# Mutating an antibody against copper-exporting P-type ATPase A

The target is copper-exporting P-type ATPase A from Bacteroidales, and the sequence used here may represent just one domain. The site is a largely helical surface where charged side chains lie beside a tryptophan, with a loop and a strand along one edge.

Target sequence: MKTRKLFLFAISLLLFGLTANAQEKKNGKQKKDVVTFTVNMTCDNCKKRIEKNVSWEKGVKDLRVDLEKKAVTITYNPQKTTKEKLKTTIEKLEYTCEIAE

Starting antibody Fv: VH: QVQLVQSGAEVKKPGASVKVSCKGSGYTDDKFISHWVRQAPGQRLEWIGEIFSPSFIMYYNQKFKGRVTLTVDISASTAYMELSSLRSEDTAVYYCARPRDPRDRIGGLAVWGQGTLVTVSS VL: DVVMTQSPLSLPVTPGEPASISCRSSQSIFSPILWFGWNWYLQKPGQSPQLLIYGVSKRFSGVPDRFSGSGSGTDFTLKISRVEAEDVGVYYCMQDFTTFSTFGQGTKVEIK

In silico complex, binder last:
Amino acid sequence: MKTRKLFLFAISLLLFGLTANAQEKKNGKQKKDVVTFTVNMTCDNCKKRIEKNVSWEKGVKDLRVDLEKKAVTITYNPQKTTKEKLKTTIEKLEYTCEIAE
Amino acid sequence: QVQLVQSGAEVKKPGASVKVSCKGSGYTDDKFISHWVRQAPGQRLEWIGEIFSPSFIMYYNQKFKGRVTLTVDISASTAYMELSSLRSEDTAVYYCARPRDPRDRIGGLAVWGQGTLVTVSS
Amino acid sequence: DVVMTQSPLSLPVTPGEPASISCRSSQSIFSPILWFGWNWYLQKPGQSPQLLIYGVSKRFSGVPDRFSGSGSGTDFTLKISRVEAEDVGVYYCMQDFTTFSTFGQGTKVEIK
């Protein structure tokens, strides 16, 4: 019953959840970039504030915050935002924010 | 514009689990945030937790740590709350709620579901 | 955890008169740059809560201008300049600025 859309995706075989091996990234141009910042956050409240403000920035796809290492890693769509905008978002919360990579 | 529709009332025995669904409507993209709040009969509102959709970041009230799981099905615009090891004091109306726009950094919980009564009785 | 303490817990009012509800947090929740996480809700009898005030003092869309919010540091106030019969219900303050959001106990407003 599920349409030929699902059948067409089975051409390369199997859906994402079953096997991600050799999943094609060439199904379009790159829509992801990654930046890691060092941020002077010290507590869980600081971590949550960064998470909420960064997650709501347009173009953000994923976010990992390591409070112990003071690292914020952001996966984003470079056509919708920039690492400079993301840095500014964190700095507006009164944290220092420097590119780690 | 945005509506939240919750699953129907549930009756459970102590020790069981319950999973309440919260389907959004009127969303214009797949980003959302969902809060969960409960209210025992005659009692205050009590925050359970929240989940942020693009990163699936979750926070729980420590009172429920180990017993609550929040999940999201983005393709269905549906949030879920599962509470395990139910006790009689978990009898309450459970609400989902969210800001009108997930990108509104200073917004409050503008949209509330209708509530789901969960009754835990032996 | 931040405890939110409301006063009074019961507030009988006469229609047309002003009303005031206080909420105190156990910790200062203040950011001079970002003012969010201090909200007021009304739960009318038999209904889900509805947002009245967010960001300390911002009225949500459609909320009458007789409602106003104020405060800073640990002390917040909701005022109703002229209470109407439709204003009955339980009012809750909420903070969602820290890791774990919390509600006050509620203030039951009823017509006398």

Every structure and every effect on binding described here comes from computation, not experiment. Numbering is sequential along each chain, not by an antibody scheme. Antibody residues are always marked heavy or light, and unmarked residues belong to the target.

## Heavy I57→L and heavy P102→A

Heavy I57, in CDR-H2, rests against target E51, while heavy P102, in CDR-H3, grazes W56. Is binding preserved with leucine and alanine in their places?

Yes, predicted binding is essentially preserved. Leucine still meets E51 and alanine sits against W56, so both seem adequate stand-ins. The starting design stays.

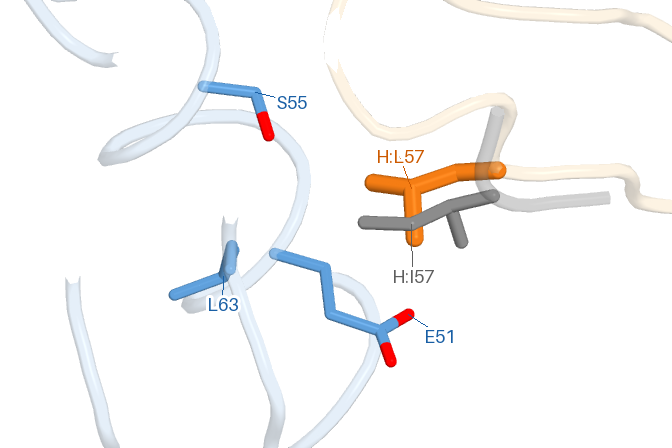
Heavy I57→L near target E51, S55 and L63, with the old side chain gray, the new one orange and target residues blue. The close-ups each come from a single predicted structure, whose polar contacts are dashed; the text follows the consensus of the predictions, so the two can differ.

## Heavy F52→W and light T98→V

Heavy F52, in CDR-H2, lies against target K52. Light T98, in CDR-L3, touches N45 and hydrogen-bonds through its backbone to K48. How does this mutant fare?

Predicted binding is severely impaired. No reliable pose emerges, so contacts cannot explain the loss.

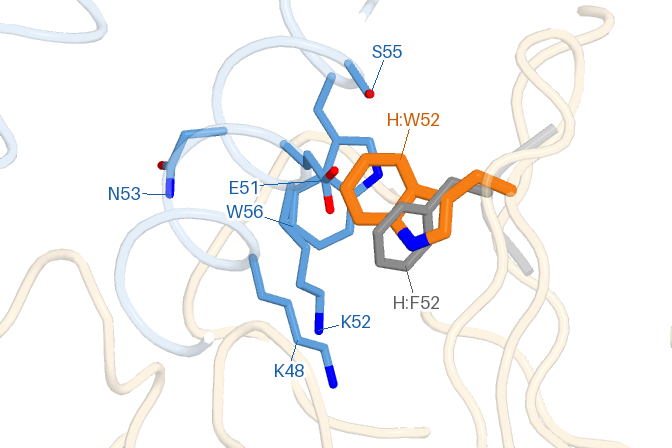
Heavy F52→W, laid onto the earlier pose, with target K48, K52 and W56.

## Heavy Y59→N and light I33→K

Heavy Y59, in CDR-H2, lies across K48 and E51, hydrogen-bonding to the latter. Light I33, in CDR-L1, skims K92 and E94. What is the net effect of replacing both?

A net loss in predicted binding. The mutant's placement is uncertain, and either mutation could be responsible.

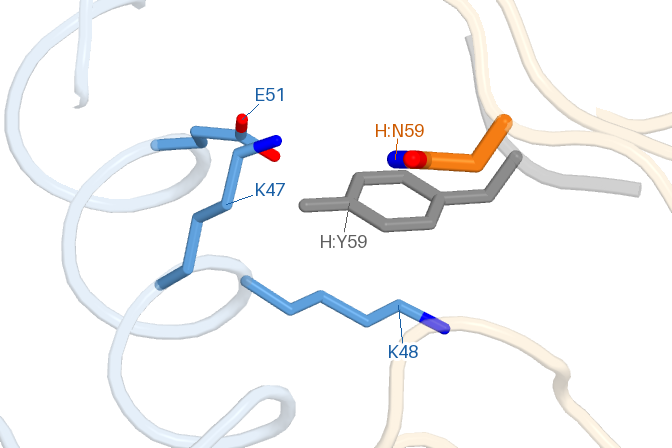
Heavy Y59→N with target K47, K48 and E51.

## Light T99→V

Light T99, in CDR-L3, hydrogen-bonds to N45 through its side chain and to N45 and K48 through its backbone. Would valine disrupt binding?

No, it enhances predicted binding and is carried forward. Valine swaps a hydroxyl for a methyl, keeps the backbone bonds and nestles against D44 and N45. The hydroxyl's bonds may not have repaid the cost of shedding water.

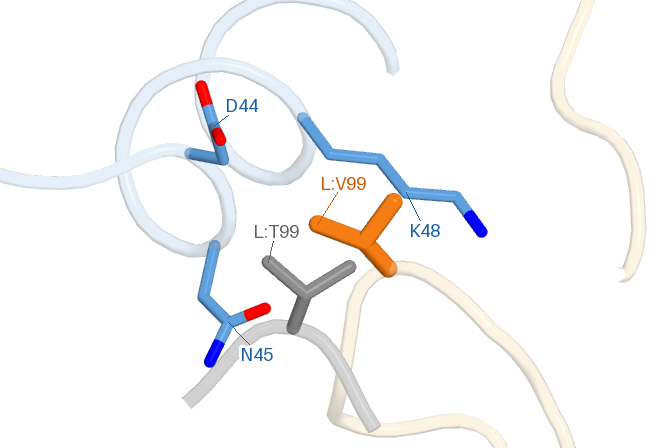
Light T99→V with target D44, N45 and K48.

## Light I33→H and light V99→W

Light I33 now touches E94, and light V99 sits against D44 and N45. Is binding preserved with histidine and tryptophan?

No, predicted binding is sharply reduced. Tryptophan may be too large for a spot that suits valine, but there is no dependable pose, and histidine could contribute.

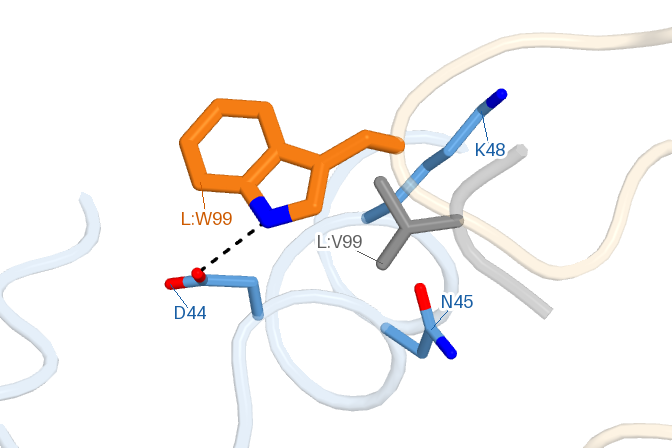
Light V99→W with target D44, N45 and K48.

## Heavy P54→T and light F97→D

Heavy P54, in CDR-H2, contacts target S55 and K61, while light F97, in CDR-L3, hardly reaches R49. What is the outcome of changing both?

Predicted binding improves, making this the best design so far. Threonine meets target S55 and D62, and aspartate forms a salt bridge with R49. The pose shifts, bringing heavy P99 against W56 and light F30 against R49 and L93. The charge pairing is a plausible cause, though neither mutation is tested alone.

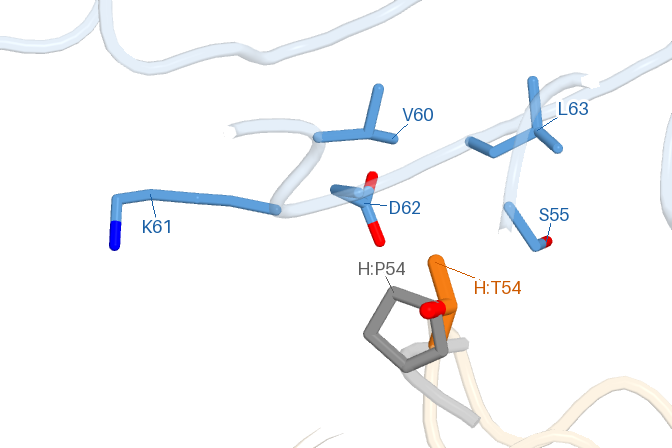
Heavy P54→T with target S55, K61 and D62.

## Heavy T54→H and heavy I57→L

Heavy T54 touches target S55 and D62, and heavy I57 touches E51. What is the net effect of histidine and leucine here?

A predicted loss. Histidine only brushes K61, and heavy S55 loses its hydrogen bonds to D62 and the L63 backbone. Leucine keeps its contact and was tolerated earlier, so the bulkier histidine is the likelier cause.

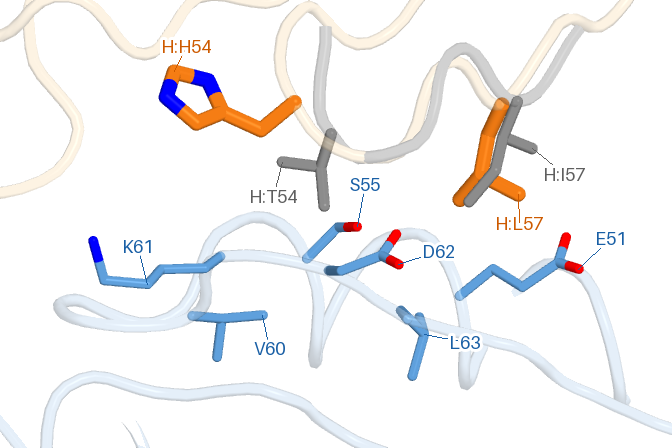
Heavy T54→H and heavy I57→L with target E51, S55, K61, D62 and L63.

## Heavy G107→F and light I33→F

Heavy G107, in CDR-H3, has no consistent target contact, and light I33 just grazes K92. Would phenylalanine at both positions disrupt binding?

No, predicted binding is enhanced, and both mutations are kept. Heavy F107 lies against K52 and W56, and light F33 against L93. The rings probably bury enough nonpolar surface to outweigh the contacts that other light-chain residues lose with K52 and L93.

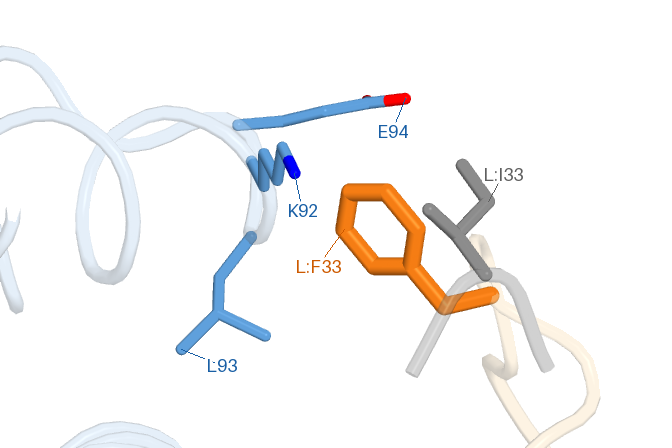
Light I33→F with target K92, L93 and E94.

## Heavy F107→Q

The ring of heavy F107 spans K52 and W56. Is binding preserved with glutamine?

No, it is predicted to weaken. Glutamine reaches W56 but loses K52. This lone mutation suggests that a nonpolar ring suits the lysine's hydrocarbon stem and the tryptophan better than a polar amide does.

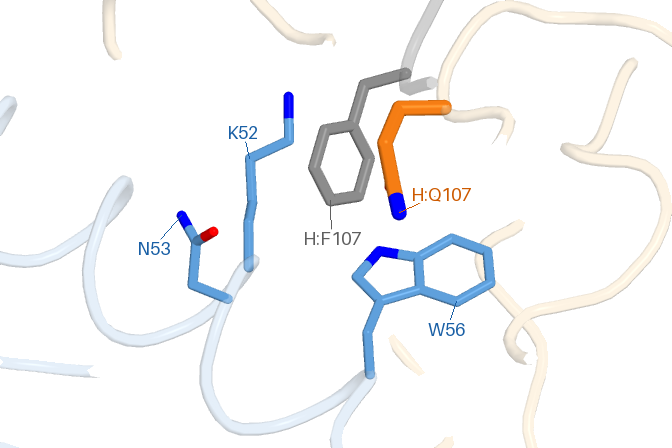
Heavy F107→Q with target K52, N53 and W56.

## Light S101→E

Light S101, in CDR-L3, makes only glancing contact with K48. How does glutamate fare there?

Predicted binding is about unchanged, so serine stays. Glutamate forms salt bridges with K48 and K52, but the cost of pulling charges out of water may cancel the benefit, especially as heavy E50 already pairs with K48.

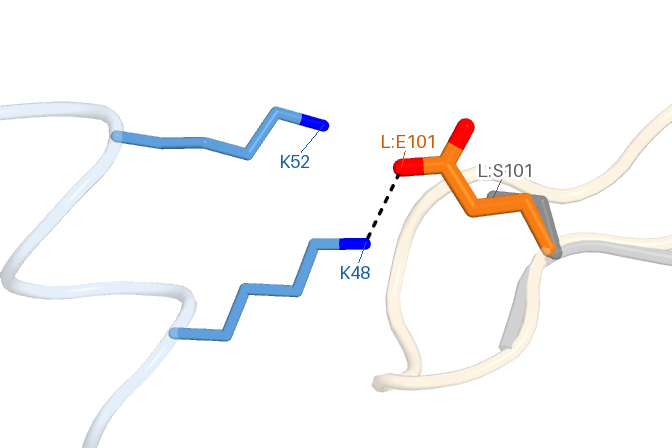
Light S101→E with target K48 and K52.

## Heavy K31→Y and heavy E50→Q

Heavy K31, in CDR-H1, hydrogen-bonds to the target backbone at S55, E57 and V60. Heavy E50, in CDR-H2, forms a salt bridge with K48. What is the net effect of replacing them?

A large loss in predicted binding. Tyrosine leans on K61 without those backbone bonds, glutamine offers K48 only a neutral hydrogen bond, and heavy S55 lets go of D62 and L63. Either lost charge could matter.

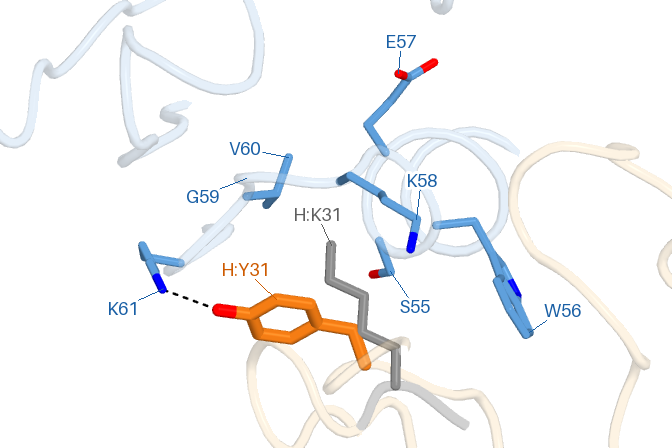
Heavy K31→Y with target S55, E57, V60 and K61.

## Heavy E50→H and heavy F52→P

Heavy E50 pairs with K48, while heavy F52 covers E51 and K52. Would histidine and proline disrupt binding?

Yes, severe disruption is predicted, with no trustworthy pose. Histidine removes a negative charge and proline may distort the loop, but both explanations are conjecture.

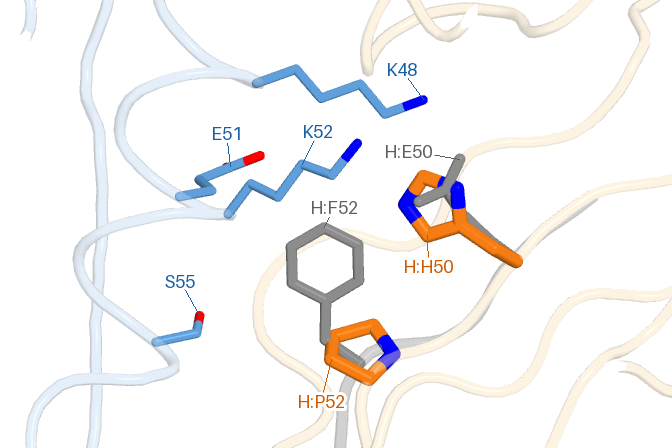
Heavy F52→P and heavy E50→H, laid onto the earlier pose, with target K48, E51 and K52.

## Heavy F52→R and heavy P102→L

Heavy F52 contacts E51 and K52, and heavy P102 now rests on W56. Does binding survive arginine and leucine?

Predicted binding falls steeply, and the mutant cannot be placed with confidence. Arginine might repel target K52, though leucine's part is unknown.

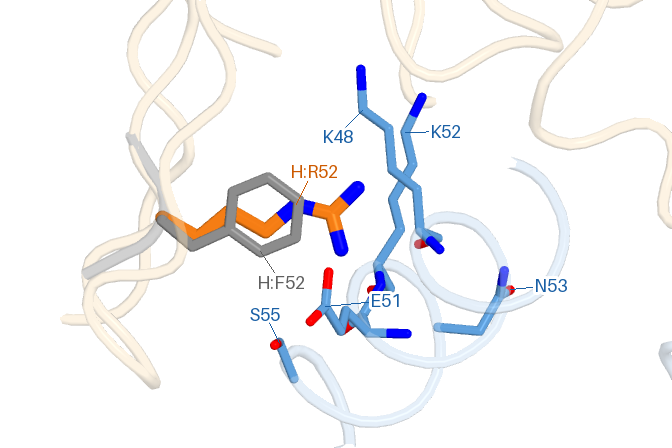
Heavy F52→R, laid onto the earlier pose, with target K48, E51 and K52.

## Heavy F52→W and heavy Y59→E

Heavy F52 lies over E51 and K52, while heavy Y59 touches K48 and hydrogen-bonds to E51. What comes of tryptophan and glutamate?

Greatly impaired predicted binding. Tryptophan extends its contacts to target S55 and W56, but glutamate puts a negative charge beside E51. Repulsion is a likely factor, although tryptophan also appeared in an earlier large loss.

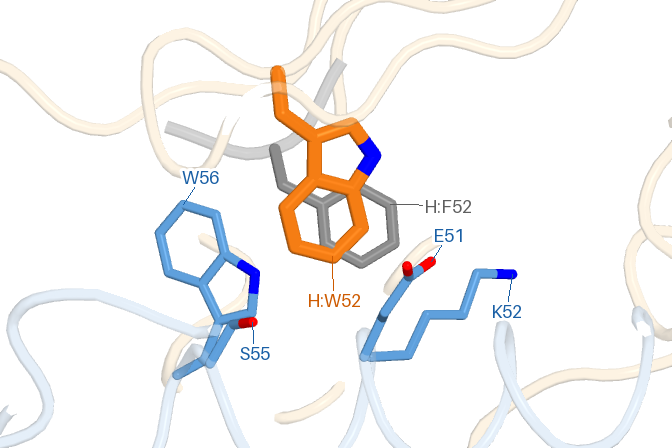
Heavy F52→W with target E51, K52, S55 and W56.

## Heavy F52→I and heavy D101→R

Heavy F52 meets E51 and K52, whereas heavy D101, in CDR-H3, has no lasting target contact. What is the net effect of isoleucine and arginine?

A net gain in predicted binding, and both carry forward. Isoleucine retains the ring's partners, while arginine merely skims W56. Heavy I33 now touches K52, and heavy E50 gains a salt bridge to it. The smaller side chain may let its neighbors close in, but the charge reversal could also help.

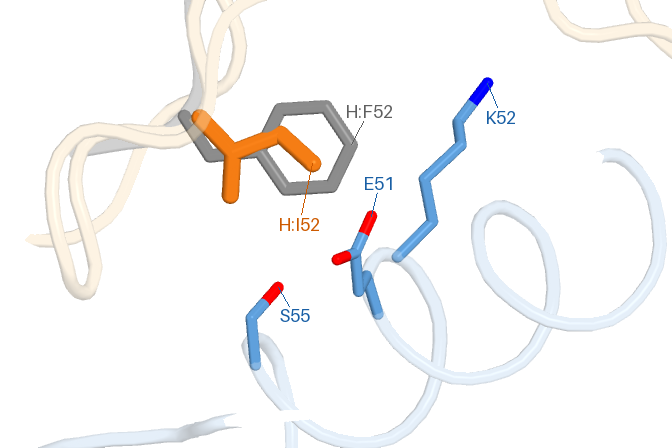
Heavy F52→I with target E51, K52 and S55.

## Heavy F107→H and light W35→L

Heavy F107 sits against K52, N53 and W56, and light W35, in CDR-L1, brushes L93. Would histidine and leucine disrupt binding?

Yes, predicted binding drops. Histidine loses N53, leucine makes no stable contact, and heavy R105 loses its hydrogen bonds to the N53 and W56 backbone. This fits a preference for a nonpolar ring at heavy 107, though leucine may share the blame.

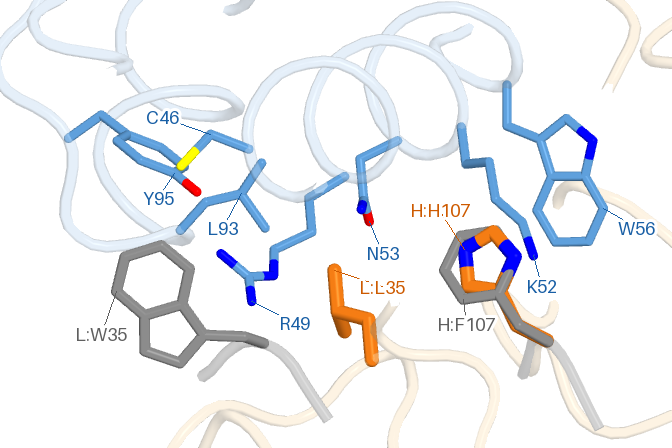
Heavy F107→H and light W35→L with target K52, N53, W56 and L93.

## Heavy Y59→G

Heavy Y59 rests on K48 and hydrogen-bonds to E51. Is binding preserved with glycine?

No, predicted binding is greatly reduced. Both contacts vanish, as do the bonds from heavy R105 to the target backbone. Tyrosine's ring and hydroxyl probably help steady the wider interface, and glycine may also loosen the loop.

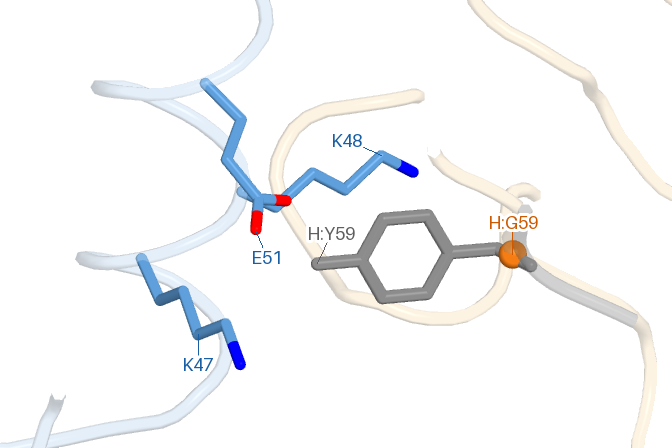
Heavy Y59→G with target K47, K48 and E51.

## Heavy K31→R and heavy R101→Y

Heavy K31 touches W56 and bonds to the target backbone at S55 and V60, while heavy R101 grazes W56. How does this mutant fare?

Predicted binding is about the same, and neither mutation is kept. Heavy R31 bonds to the backbone at W56 and E57 instead, suggesting that either positive side chain can serve. Tyrosine stays at the fringe of W56.

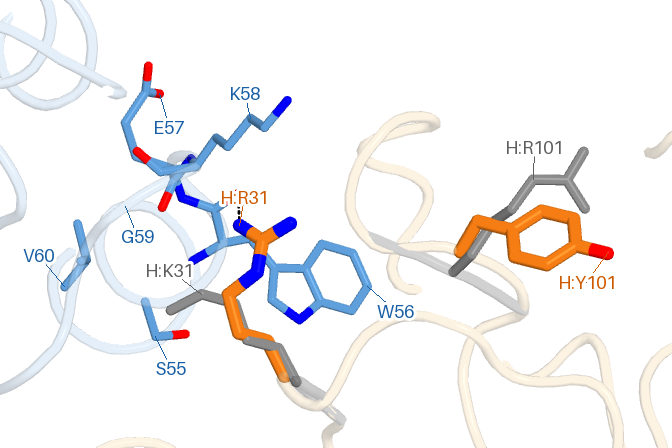
Heavy K31→R and heavy R101→Y with target S55, W56, E57 and V60.

## What this target wants from a binder

The best design overall carries heavy F52→I, heavy P54→T, heavy D101→R, heavy G107→F, light I33→F, light F97→D and light T99→V. Its modelled interface is confident, and it is predicted to bind far better than the start.

Final sequence: VH: QVQLVQSGAEVKKPGASVKVSCKGSGYTDDKFISHWVRQAPGQRLEWIGEIISTSFIMYYNQKFKGRVTLTVDISASTAYMELSSLRSEDTAVYYCARPRRPRDRIFGLAVWGQGTLVTVSS VL: DVVMTQSPLSLPVTPGEPASISCRSSQSIFSPFLWFGWNWYLQKPGQSPQLLIYGVSKRFSGVPDRFSGSGSGTDFTLKISRVEAEDVGVYYCMQDDTVFSTFGQGTKVEIK

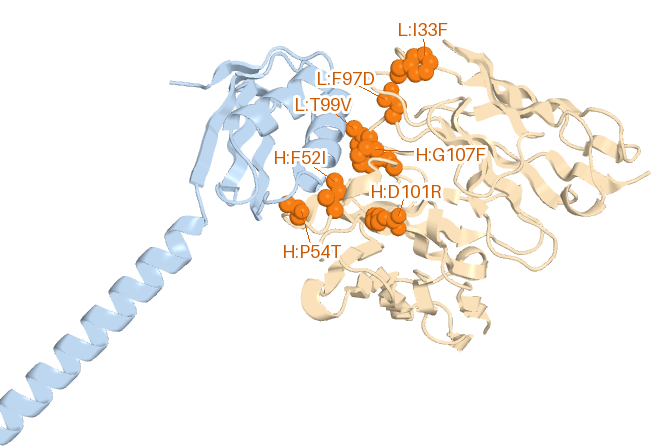
The final complex, with the target pale blue, the antibody pale orange and the mutated side chains as orange spheres.

The predictions favor acidic partners for the target's basic helix: heavy E50 for K48 and K52, light D96 for K52, and light D97 for R49. A further acid at light 101 brings no clear gain. They also favor nonpolar cover over K52 and W56, from phenylalanine at heavy 107 and isoleucine at heavy 33 and heavy 52.

Single mutations give the clearest support to tyrosine at heavy 59, phenylalanine at heavy 107 and valine at light 99. Along the target's loop and strand, the favored design supplies hydrogen bonds from a positive side chain at heavy 31 and serine at heavy 55, beside a compact residue at heavy 54.

The predictions argue against stripping the ring from heavy 59 or making heavy 107 polar. Paired mutations suggest, less firmly, avoiding an acid beside target E51, the loss of charge at heavy 31 and heavy 50, bulk at heavy 54 or light 99, and tryptophan, proline or arginine at heavy 52.